The surface this binder covers is a patchwork of loops, helices and strands, where histidines sit among greasy side chains and exposed stretches of backbone. It belongs to 4-hydroxybenzoate synthetase (chorismate-pyruvate lyase) from Micromonospora, and the binder is a 120-residue nanobody. All structures here are computed, so read every effect on binding as a prediction rather than a measurement.

The target: MRDATGVALGARPPGDDVETLFTRHFVAQASRPVGLLDVPVGGLHPGHRCLLATDGMVSTTLEAYHLEPIAAQPVSQGDARLDATDAHWLAVPSAATAFRRRVALRGAVSDTLYVVAESLLVPSRLPAGFGDAIDRFPSGLGAALLASGIESRRELLWFGAGTVPDWYPVAAGRHALQRTYRVVHGGEPVALITESFL

The starting nanobody: QVQLQESGGGLVQAGGSLRLSCAASGSTGLILMMGWYRQAPGKQRELVAHSSIGGIPTYADSVKGRFTISRDNAKNTVYLQMNSLKPEDTAVYYCNADTLEISLGSAMYWGQGTQVTVSS

Structure prediction before any mutation:
């Protein structure tokens, strides 16, 4: 379609629009942790871009890509005192306690390690008994949220290349793509999740 | 698969210089980190230097100020300029890379190593 002057609608000038097109979906990219390094978006395989930018469950994307079920392997969980950065993004006082859950996502058939993930949950903002529900779902937090029926959305904060977390020592020292997002329910953050893709 | 090919090792007098190179081939994804480890006889392998995809270096304390790592992303090649060499720098130097994989994860690769010998 063309306007009255014959200029093609949808034509764009050249520039950095590709990087902005992708990165605009990460609402806090400028606030990313110091150790999380920028990666050139144009150099990423399309599968990586889709995995980073999904506002759905990464387990679904991995199942679709690899054609095998993805299972969550619990590593640890329990109450954790938030640092100031995590408290800020969860919109809670800086001394607040969250429920921290650490999992590895593996191919159920291949036993391939795909993701190590840490979730910080604000239990007071979630339905009673939600913690017990998480343990019943093989795919972890995402599946529990879906099955709970609570309305929620995922808000992507930032992505980059970082070091695999210290709490998963079998992969310690490796570098991986990472993303962090919030789960928002009723206008409030209920979870802060960081995923490292292996 | 990714293969790492080192070059530039050899024998040098104390106080001298060497420049190591490591080229990655076969990679179709981004290389997130490239760098160097070393292993002297009877010792554990230790980090010497890493360069991130953005060119940010990390150095072991023992080599700071003497070694400089640099990276050419267009050639998938990392360089280690080693100045003011000491006999304690004698080791096999291994190239190391973390790459993004088409499997949507990352993998770590190692070169076969190149000998650096610093005579007193």
């Amino acid at each position: 379609m063309r306007d009255a002057t014959g200029v093609a609608l949808g034509a764009r000038p050249p520039g950095d629009d590709v990087e902005t097109l992708f990165t605009r979906h990460f609402v806090a990219q400028a606030s990313r942790p110091v150790g999380l390094l920028d990666v050139p978006v144009g150099g990423l395989h399309p599968g990586h871009r889709c995995l980073l930018a999904t506002d759905g469950m990464v387990s679904t994307t991995l199942e679709a890509y690899h054609l095998e079920p993805i299972a969550a392997q619990p590593v640890s969980q329990g109450d954790a005192r938030l640092d100031a950065t995590d408290a800020h993004w969860l919109a809670v006082p800086s001394a607040a306690t969250a429920f921290r859950r650490r999992v590895a996502l593996r191919g159920a058939v291949s036993d391939t390690l795909y993701v190590v993930a840490e979730s910080l949950l604000v239990p007071s903002r979630l339905p009673a008994g939600f913690g017990d529900a998480i343990d019943r779902f093989p795919s972890g937090l995402g599946a529990a949220l879906l099955a709970s029926g609570i309305e929620s959305r995922r808000e992507l904060l930032w992505f980059g290349a970082g070091t695999v977390p210290d709490w998963y020592p079998v992969a310690a020292g490796r570098h991986a793509l990472q993303r962090t997002y919030r789960v928002v329910h009723g206008g409030e953050p209920v979870a802060l999740i960081t995923e490292s893709f292996l | 698969q990714v293969q790492l090919q080192e070059s530039g090792g050899g024998l040098v007098q104390a106080g001298g210089s060497l420049r190591l190179s490591c080229a990655a081939s076969g990679s179709t994804g981004l290389i997130l980190m490239m760098g160097w480890y070393r292993q002297a006889p009877g010792k554990q392998r230790e980090l010497v230097a890493h360069s991130s995809i953005g060119g940010i270096p990390t150095y072991a304390d023992s080599v700071k100020g003497r070694f400089t790592i640099s990276r050419d992303n267009a050639k998938n090649t990392v360089y280690l300029q080693m100045n003011s060499l000491k006999p304690e720098d004698t080791a096999v130097y291994y190239c190391n890379a973390d790459t993004l994989e088409i499997s949507l994860g990352s993998a770590m690769y190692w070169g076969q190593g190149t000998q650096v010998t610093v005579s007193s």

Residues are numbered sequentially along each chain, not by an antibody scheme. At the start, the binder's CDR1 loop rests on target P40, G43, A161, H175 and A176, and CDR2 touches target P40. CDR3 runs between the target's helical residues around H48 and Y65 and the strand carrying R174 to L177. Each variant is made from the best design so far and compared with it.

The first mutation, S to Q at position 106, is predicted to enhance affinity. The binder's serine hydrogen-bonds with target R174 and H175. Glutamine gives up the R174 bond, keeps the one to the H175 backbone, and packs against target A176 and L198, so its extra reach may be what helps. Elsewhere, binder D98 trades contacts with H175 for a salt bridge to R174, and binder I53 eases off target P40. We carry Q106 forward.

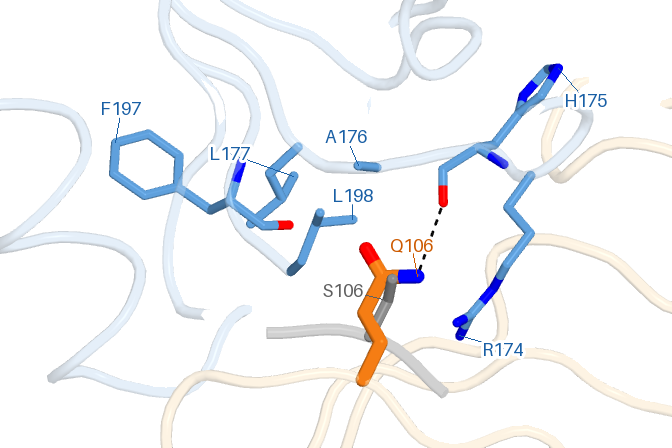
S to Q at position 106 near target R174, H175, A176 and L198, with the old side chain gray, the new one orange and target residues blue. Throughout, dashed lines are the polar contacts of just the one model drawn; a bond that most other predictions lack is treated as absent in the text.

Putting L to Q at position 104 and Q to L at position 106 into the binder greatly weakens predicted binding. No reliable bound structure emerges, so there are no new contacts to inspect. Binder L104 normally nestles among target G47, H48, L51, L62 and Y65, where a polar amide is plausibly a poor substitute. But leucine at 106 also has no side-chain hydrogen bond to offer, and either change could be responsible.

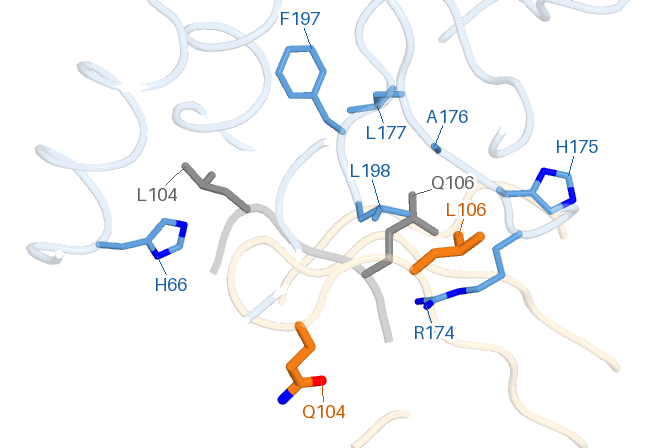
L to Q at position 104 and Q to L at position 106, with target H66, R174 to L177, F197 and L198.

The thing to know about I to V at position 53 with A to D at position 107 is that the pair weakens the modeled interaction. Valine actually settles against target V39 and P40, which isoleucine only grazes, while position 107 stays at the fringe of target R174. Binder Q106 loses its packing on target A176, but the contacts offer no clear explanation.

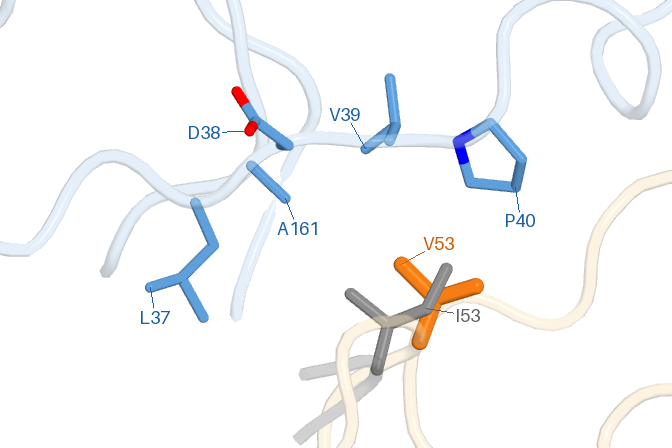
I to V at position 53, beside target L37 to P40 and A161.

So, S to D at position 103 versus the best design so far: they are predicted to bind about the same. Serine's backbone hydrogen bond to target H66 goes, leaving aspartate just brushing Y65 and H66, and binder Q106 again slips off target A176. Neither contact seems essential. We keep serine.

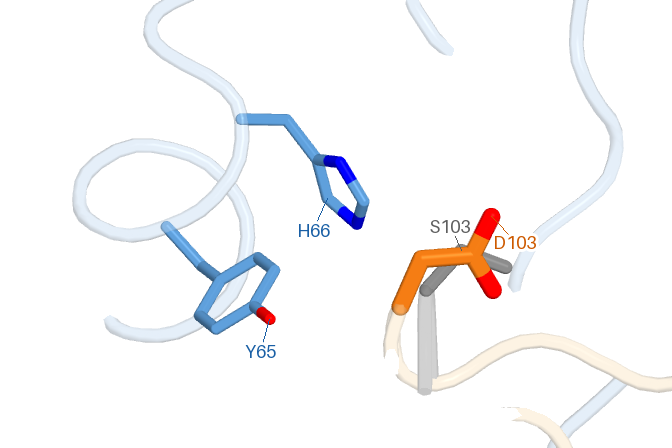
S to D at position 103, next to target Y65 and H66.

For L to Y at position 100, E to I at position 101 and L to K at position 104, the prediction is sharply reduced affinity. The model cannot place this variant with confidence. Binder L100 ordinarily packs on target H48 and L177, and E101 makes a backbone hydrogen bond with H48. A bulky ring at 100 might crowd that spot, and lysine at 104 would bring charge into a largely nonpolar site, but we can't separate the effects.

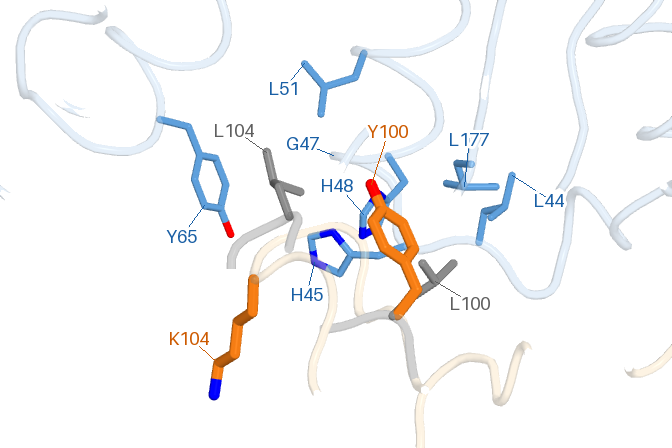
L to Y at position 100 and L to K at position 104, laid onto the earlier design's pose near target H48, L51, Y65 and L177.

Together, D to E at position 98 and L to N at position 100 weaken computed binding severely, leaving no dependable pose. Glutamate keeps the charge behind the salt bridge to target R174 but holds it farther out. Asparagine is close to leucine in size, yet offers target H48 and L177 a polar group in place of hydrocarbon. Either could be costly.

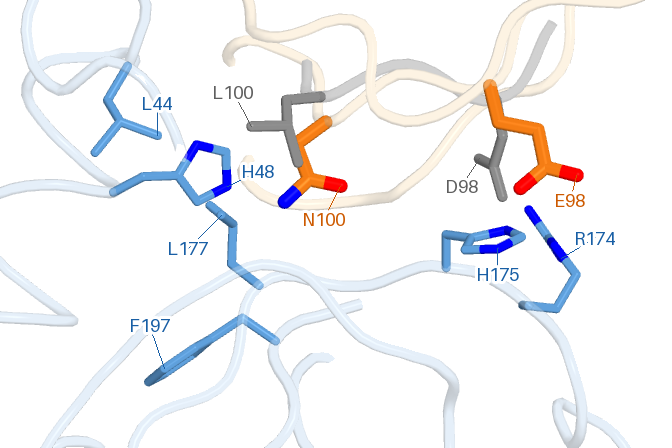
D to E at position 98 and L to N at position 100, with target H48, R174, H175 and L177.

Combining I to L at position 53, D to Q at position 98 and L to Y at position 104 makes the predicted interaction far weaker. Again the bound arrangement is uncertain. Binder I53 has little contact to lose, but glutamine cannot form D98's salt bridge with target R174, and tyrosine may be too large for the space by target L51 and Y65.

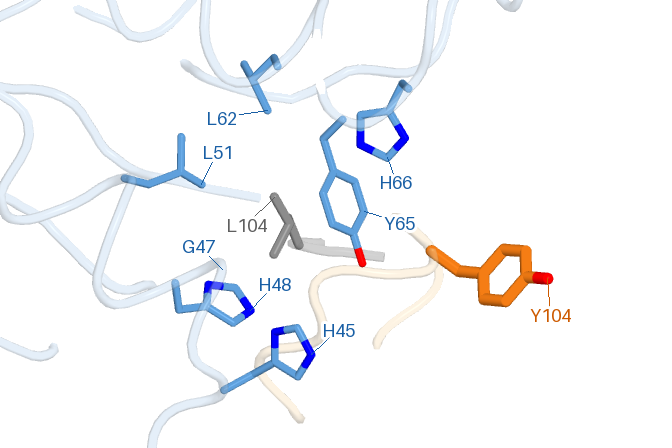
L to Y at position 104, laid onto the earlier design's pose among target G47, H48, L51, L62 and Y65.

Set L to H at position 30 and I to N at position 102 against the best design so far, and the variant is expected to bind much more weakly. It has no convincing pose. Binder L30 packs on target P40 and L44, while I102 packs on target H45 and forms a backbone hydrogen bond with Y65. Both replacements are more polar, which may spoil that packing.

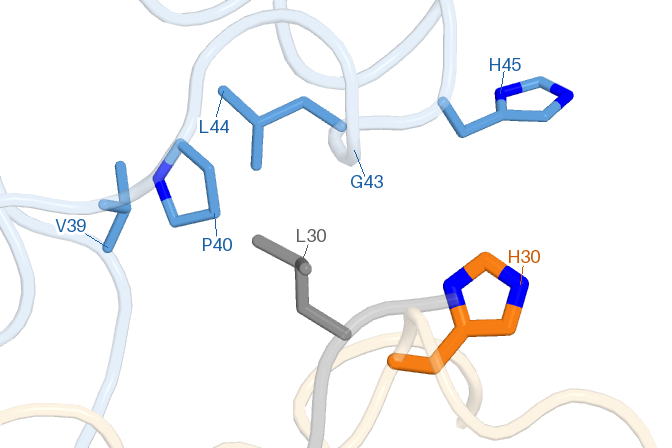
L to H at position 30, laid onto the earlier design's pose near target V39, P40 and G43 to H45.

The forecast for L to P at position 30 with A to S at position 107 is a large drop in affinity, with no trustworthy complex. Binder A107 hardly reaches target R174, so suspicion falls more on the proline. It could both restrict the CDR1 backbone and fall short of target P40 and L44.

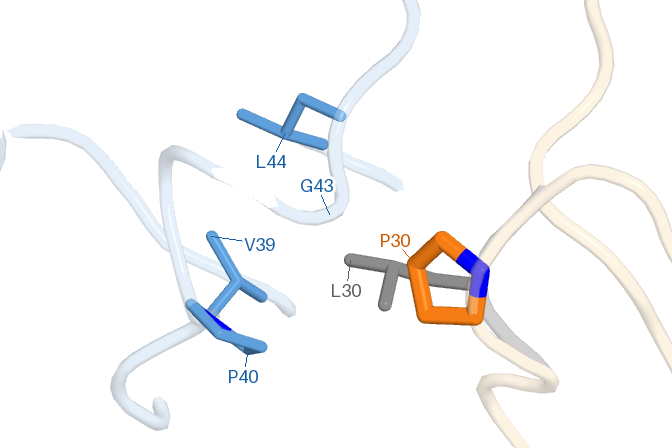
L to P at position 30, laid onto the earlier design's pose by target V39, P40, G43 and L44.

On its own, L to Q at position 30 greatly weakens predicted binding. Here a single mutation is enough to leave the pose in doubt. Target P40 and L44 have no side-chain hydrogen bonds to give an amide in return for shedding water, which suggests that this spot wants a nonpolar partner.

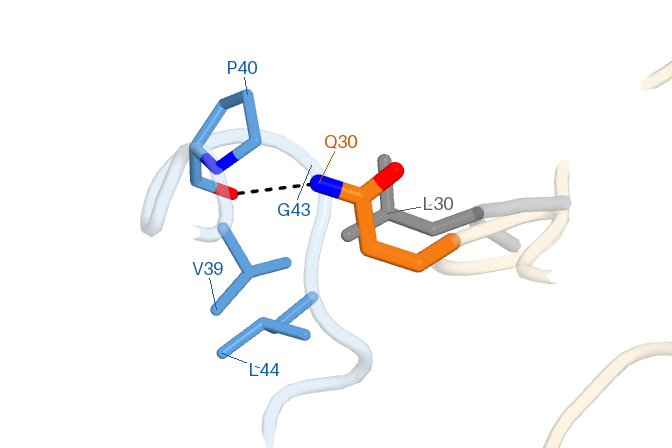
L to Q at position 30, facing target V39, P40, G43 and L44.

What matters about L to M at position 30 with T to S at position 99 is that they strengthen the modeled interaction. Methionine keeps leucine's contacts with target P40 and L44 and adds V39 and G43. It is flexible like glutamine but nonpolar, which may let it mold to this patch. Binder position 99 has no steady target contact before or after, so methionine is the likelier contributor, though it isn't tested alone. Both mutations carry forward.

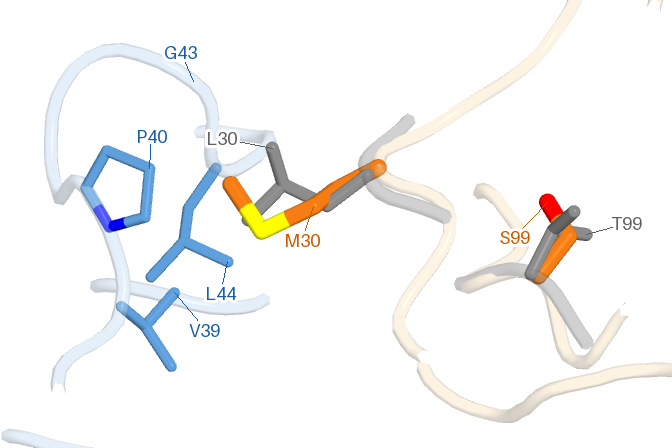
L to M at position 30 and T to S at position 99, with target V39, P40, G43 and L44.

Now S to Q at position 52, Q to S at position 106 and M to Q at position 108, versus the best design so far: the variant is predicted to bind tighter. Binder S52 only skims target L37 and H175, whereas glutamine packs on both and hydrogen-bonds to H175. The restored S106 regains its backbone bond with target R174 and holds on to H175 and A176, though not L198.

Meanwhile, binder position 108 eases off target R174 as D98 packs against it, and binder I56 and L104 lose their packing on target L37 and L62, respectively. Q52 is an appealing explanation, since an amide suits a histidine neighbor, but the gain belongs to the three mutations together. We keep them all.

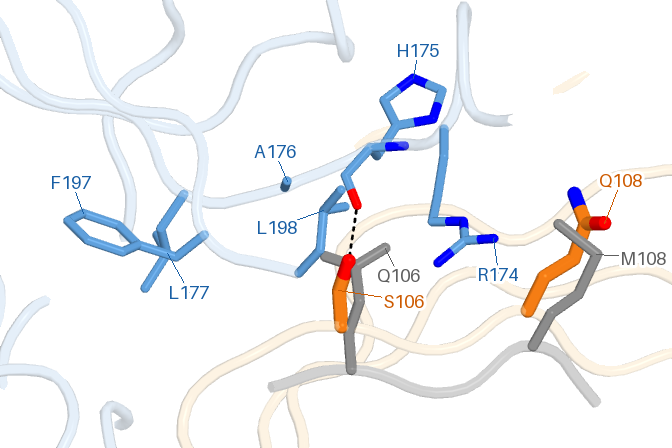
Q to S at position 106 and M to Q at position 108, along target R174 to L177, F197 and L198.

The trio of E to K at position 101, I to P at position 102 and S to T at position 103 is predicted to be roughly affinity-neutral. These positions lose their backbone bonds with target H48, Y65 and H66, and proline only grazes H45. Binder L32 and I53 also let go of target A161 and V39. Possibly in compensation, binder T103 packs on target Y65, G105 bonds to target H48 through the backbone, and Q108 packs on target R174. The variant is not kept.

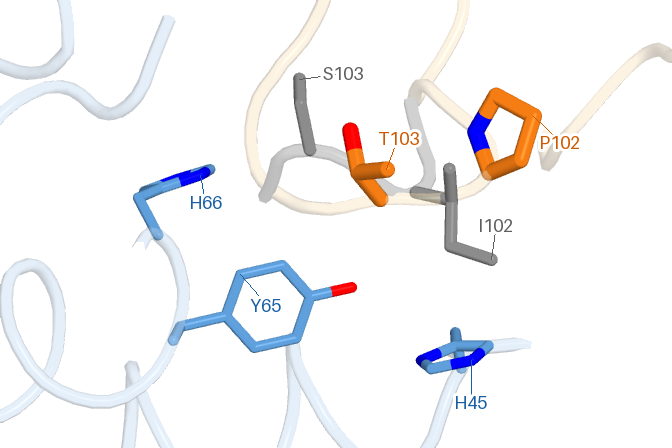
I to P at position 102 and S to T at position 103, beside target H45, Y65 and H66.

Introducing G to E at position 54, S to T at position 103 and L to E at position 104 weakens computed binding drastically, and no credible pose remains. Threonine was just tolerated in another combination, so the glutamates look more suspect. One replaces the leucine packed against target L51 and Y65, and the other adds negative charge near target D38.

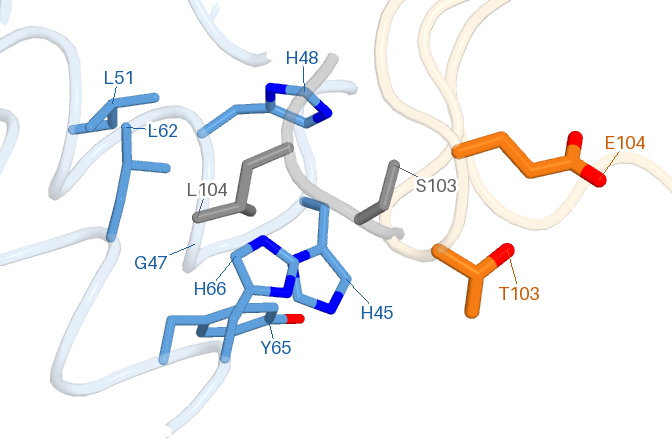
S to T at position 103 and L to E at position 104, laid onto the earlier design's pose near target H48, L51, Y65 and H66.

The thing to know about M to D at position 30, I to L at position 53 and S to P at position 103 is that they leave the predicted interaction far weaker. The model finds no firm placement. Aspartate against target P40, G43 and L44 would fit the trouble with polar residues at binder position 30. Still, leucine could disturb the packing on target V39, and proline the backbone bond with target H66.

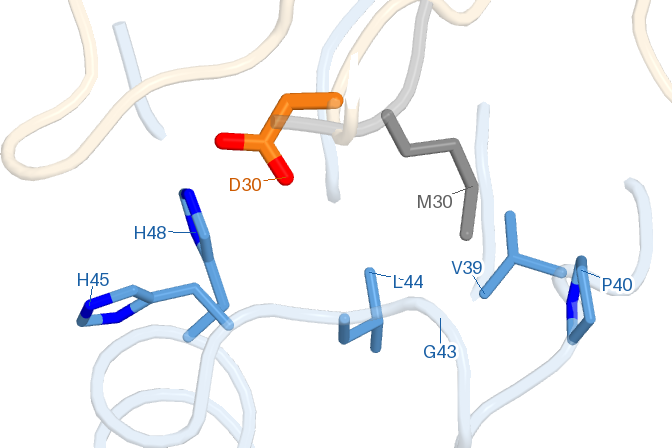
M to D at position 30, laid onto the earlier design's pose near target V39, P40, G43 and L44.

So, I to P at position 102 with S to T at position 103, versus the best design so far: predicted binding is about equal. This time the backbone bonds with target Y65 and H66 both survive. Proline gives up isoleucine's packing on target H45, while threonine adds packing on H66. These two side chains appear to have some freedom, but we leave them as they were.

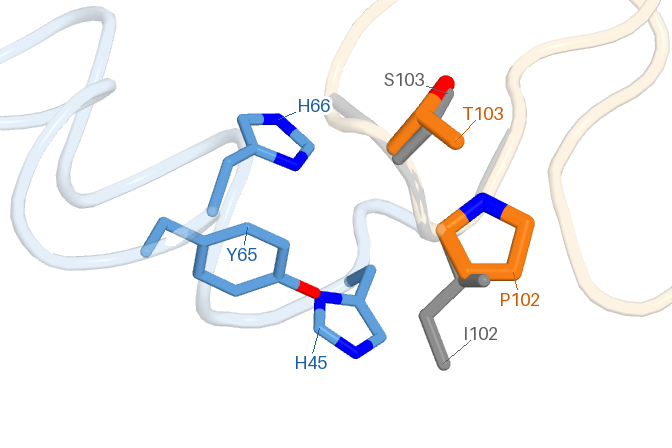
I to P at position 102 and S to T at position 103, with target H45, Y65 and H66.

Taken alone, E to K at position 101 is predicted to reduce affinity. Its backbone bond with target H48 persists, but binder S106 loses the one with target R174, and binder I53 shifts from target V39 to P40. The cause isn't clear. The same charge reversal was tolerated alongside P102 and T103, so its effect seems to depend on its neighbors. Glutamate stays.

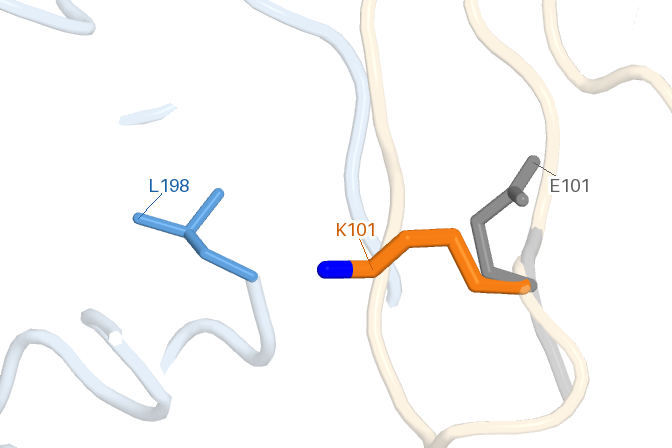
E to K at position 101, near target L198.

Pairing P to T at position 57 with I to P at position 102 leaves modeled binding much as it is. Binder position 57 makes no lasting target contact either way. P102 again keeps the backbone bond with target Y65 without packing on H45, while binder I53 and I56 pick up target P40 and L37. This variant isn't carried forward.

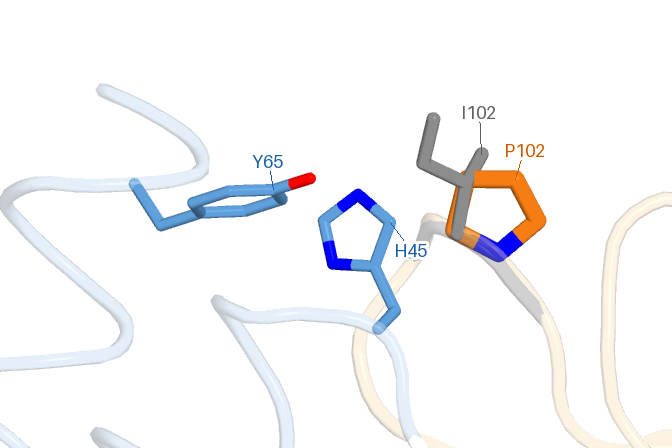
I to P at position 102, beside target H45 and Y65.

The overall best design carries four changes from the start: L to M at position 30, S to Q at position 52, T to S at position 99 and M to Q at position 108. Position 106 is back to its original serine. This design is predicted to bind far better than the starting one, though confidence in its modeled interface is only moderate.

The final nanobody: QVQLQESGGGLVQAGGSLRLSCAASGSTGMILMMGWYRQAPGKQRELVAHSQIGGIPTYADSVKGRFTISRDNAKNTVYLQMNSLKPEDTAVYYCNADSLEISLGSAQYWGQGTQVTVSS

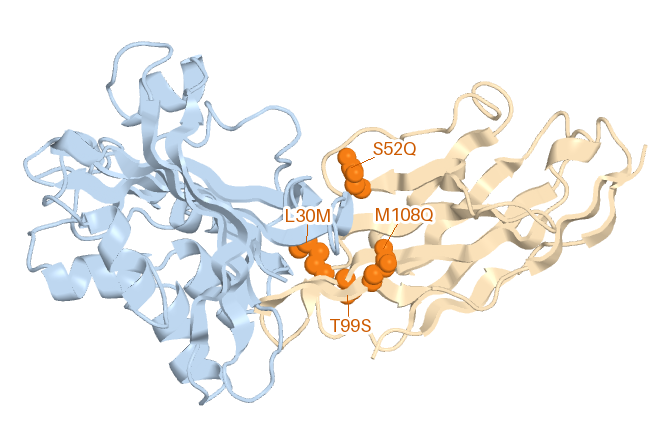
The whole final complex, with the target pale blue, the binder pale orange and side chains that differ from the start as orange spheres.

What does this target want from a binder? The predictions favor a flexible, nonpolar side chain at binder position 30, against target P40, G43 and L44. Methionine or leucine suits it, while every variant with a polar residue or proline there fares badly. They also favor keeping binder L100 on target H48 and L177, and L104 among target G47, H48, L51 and Y65. Polar, charged or aromatic replacements for those leucines look worth avoiding, although each was tried only alongside other mutations.

Around target R174 and H175, the predictions favor a mix of packing and hydrogen bonds. Binder L32 and M33 rest on H175, while Q52, D98 and S106 hydrogen-bond with it. Position 106 accepts serine or glutamine, and aspartate is the safest choice at 98. Binder positions 102 and 103, which meet target Y65 and H66 largely through backbone bonds, allow more variety, but a lone switch to lysine at 101 is disfavored.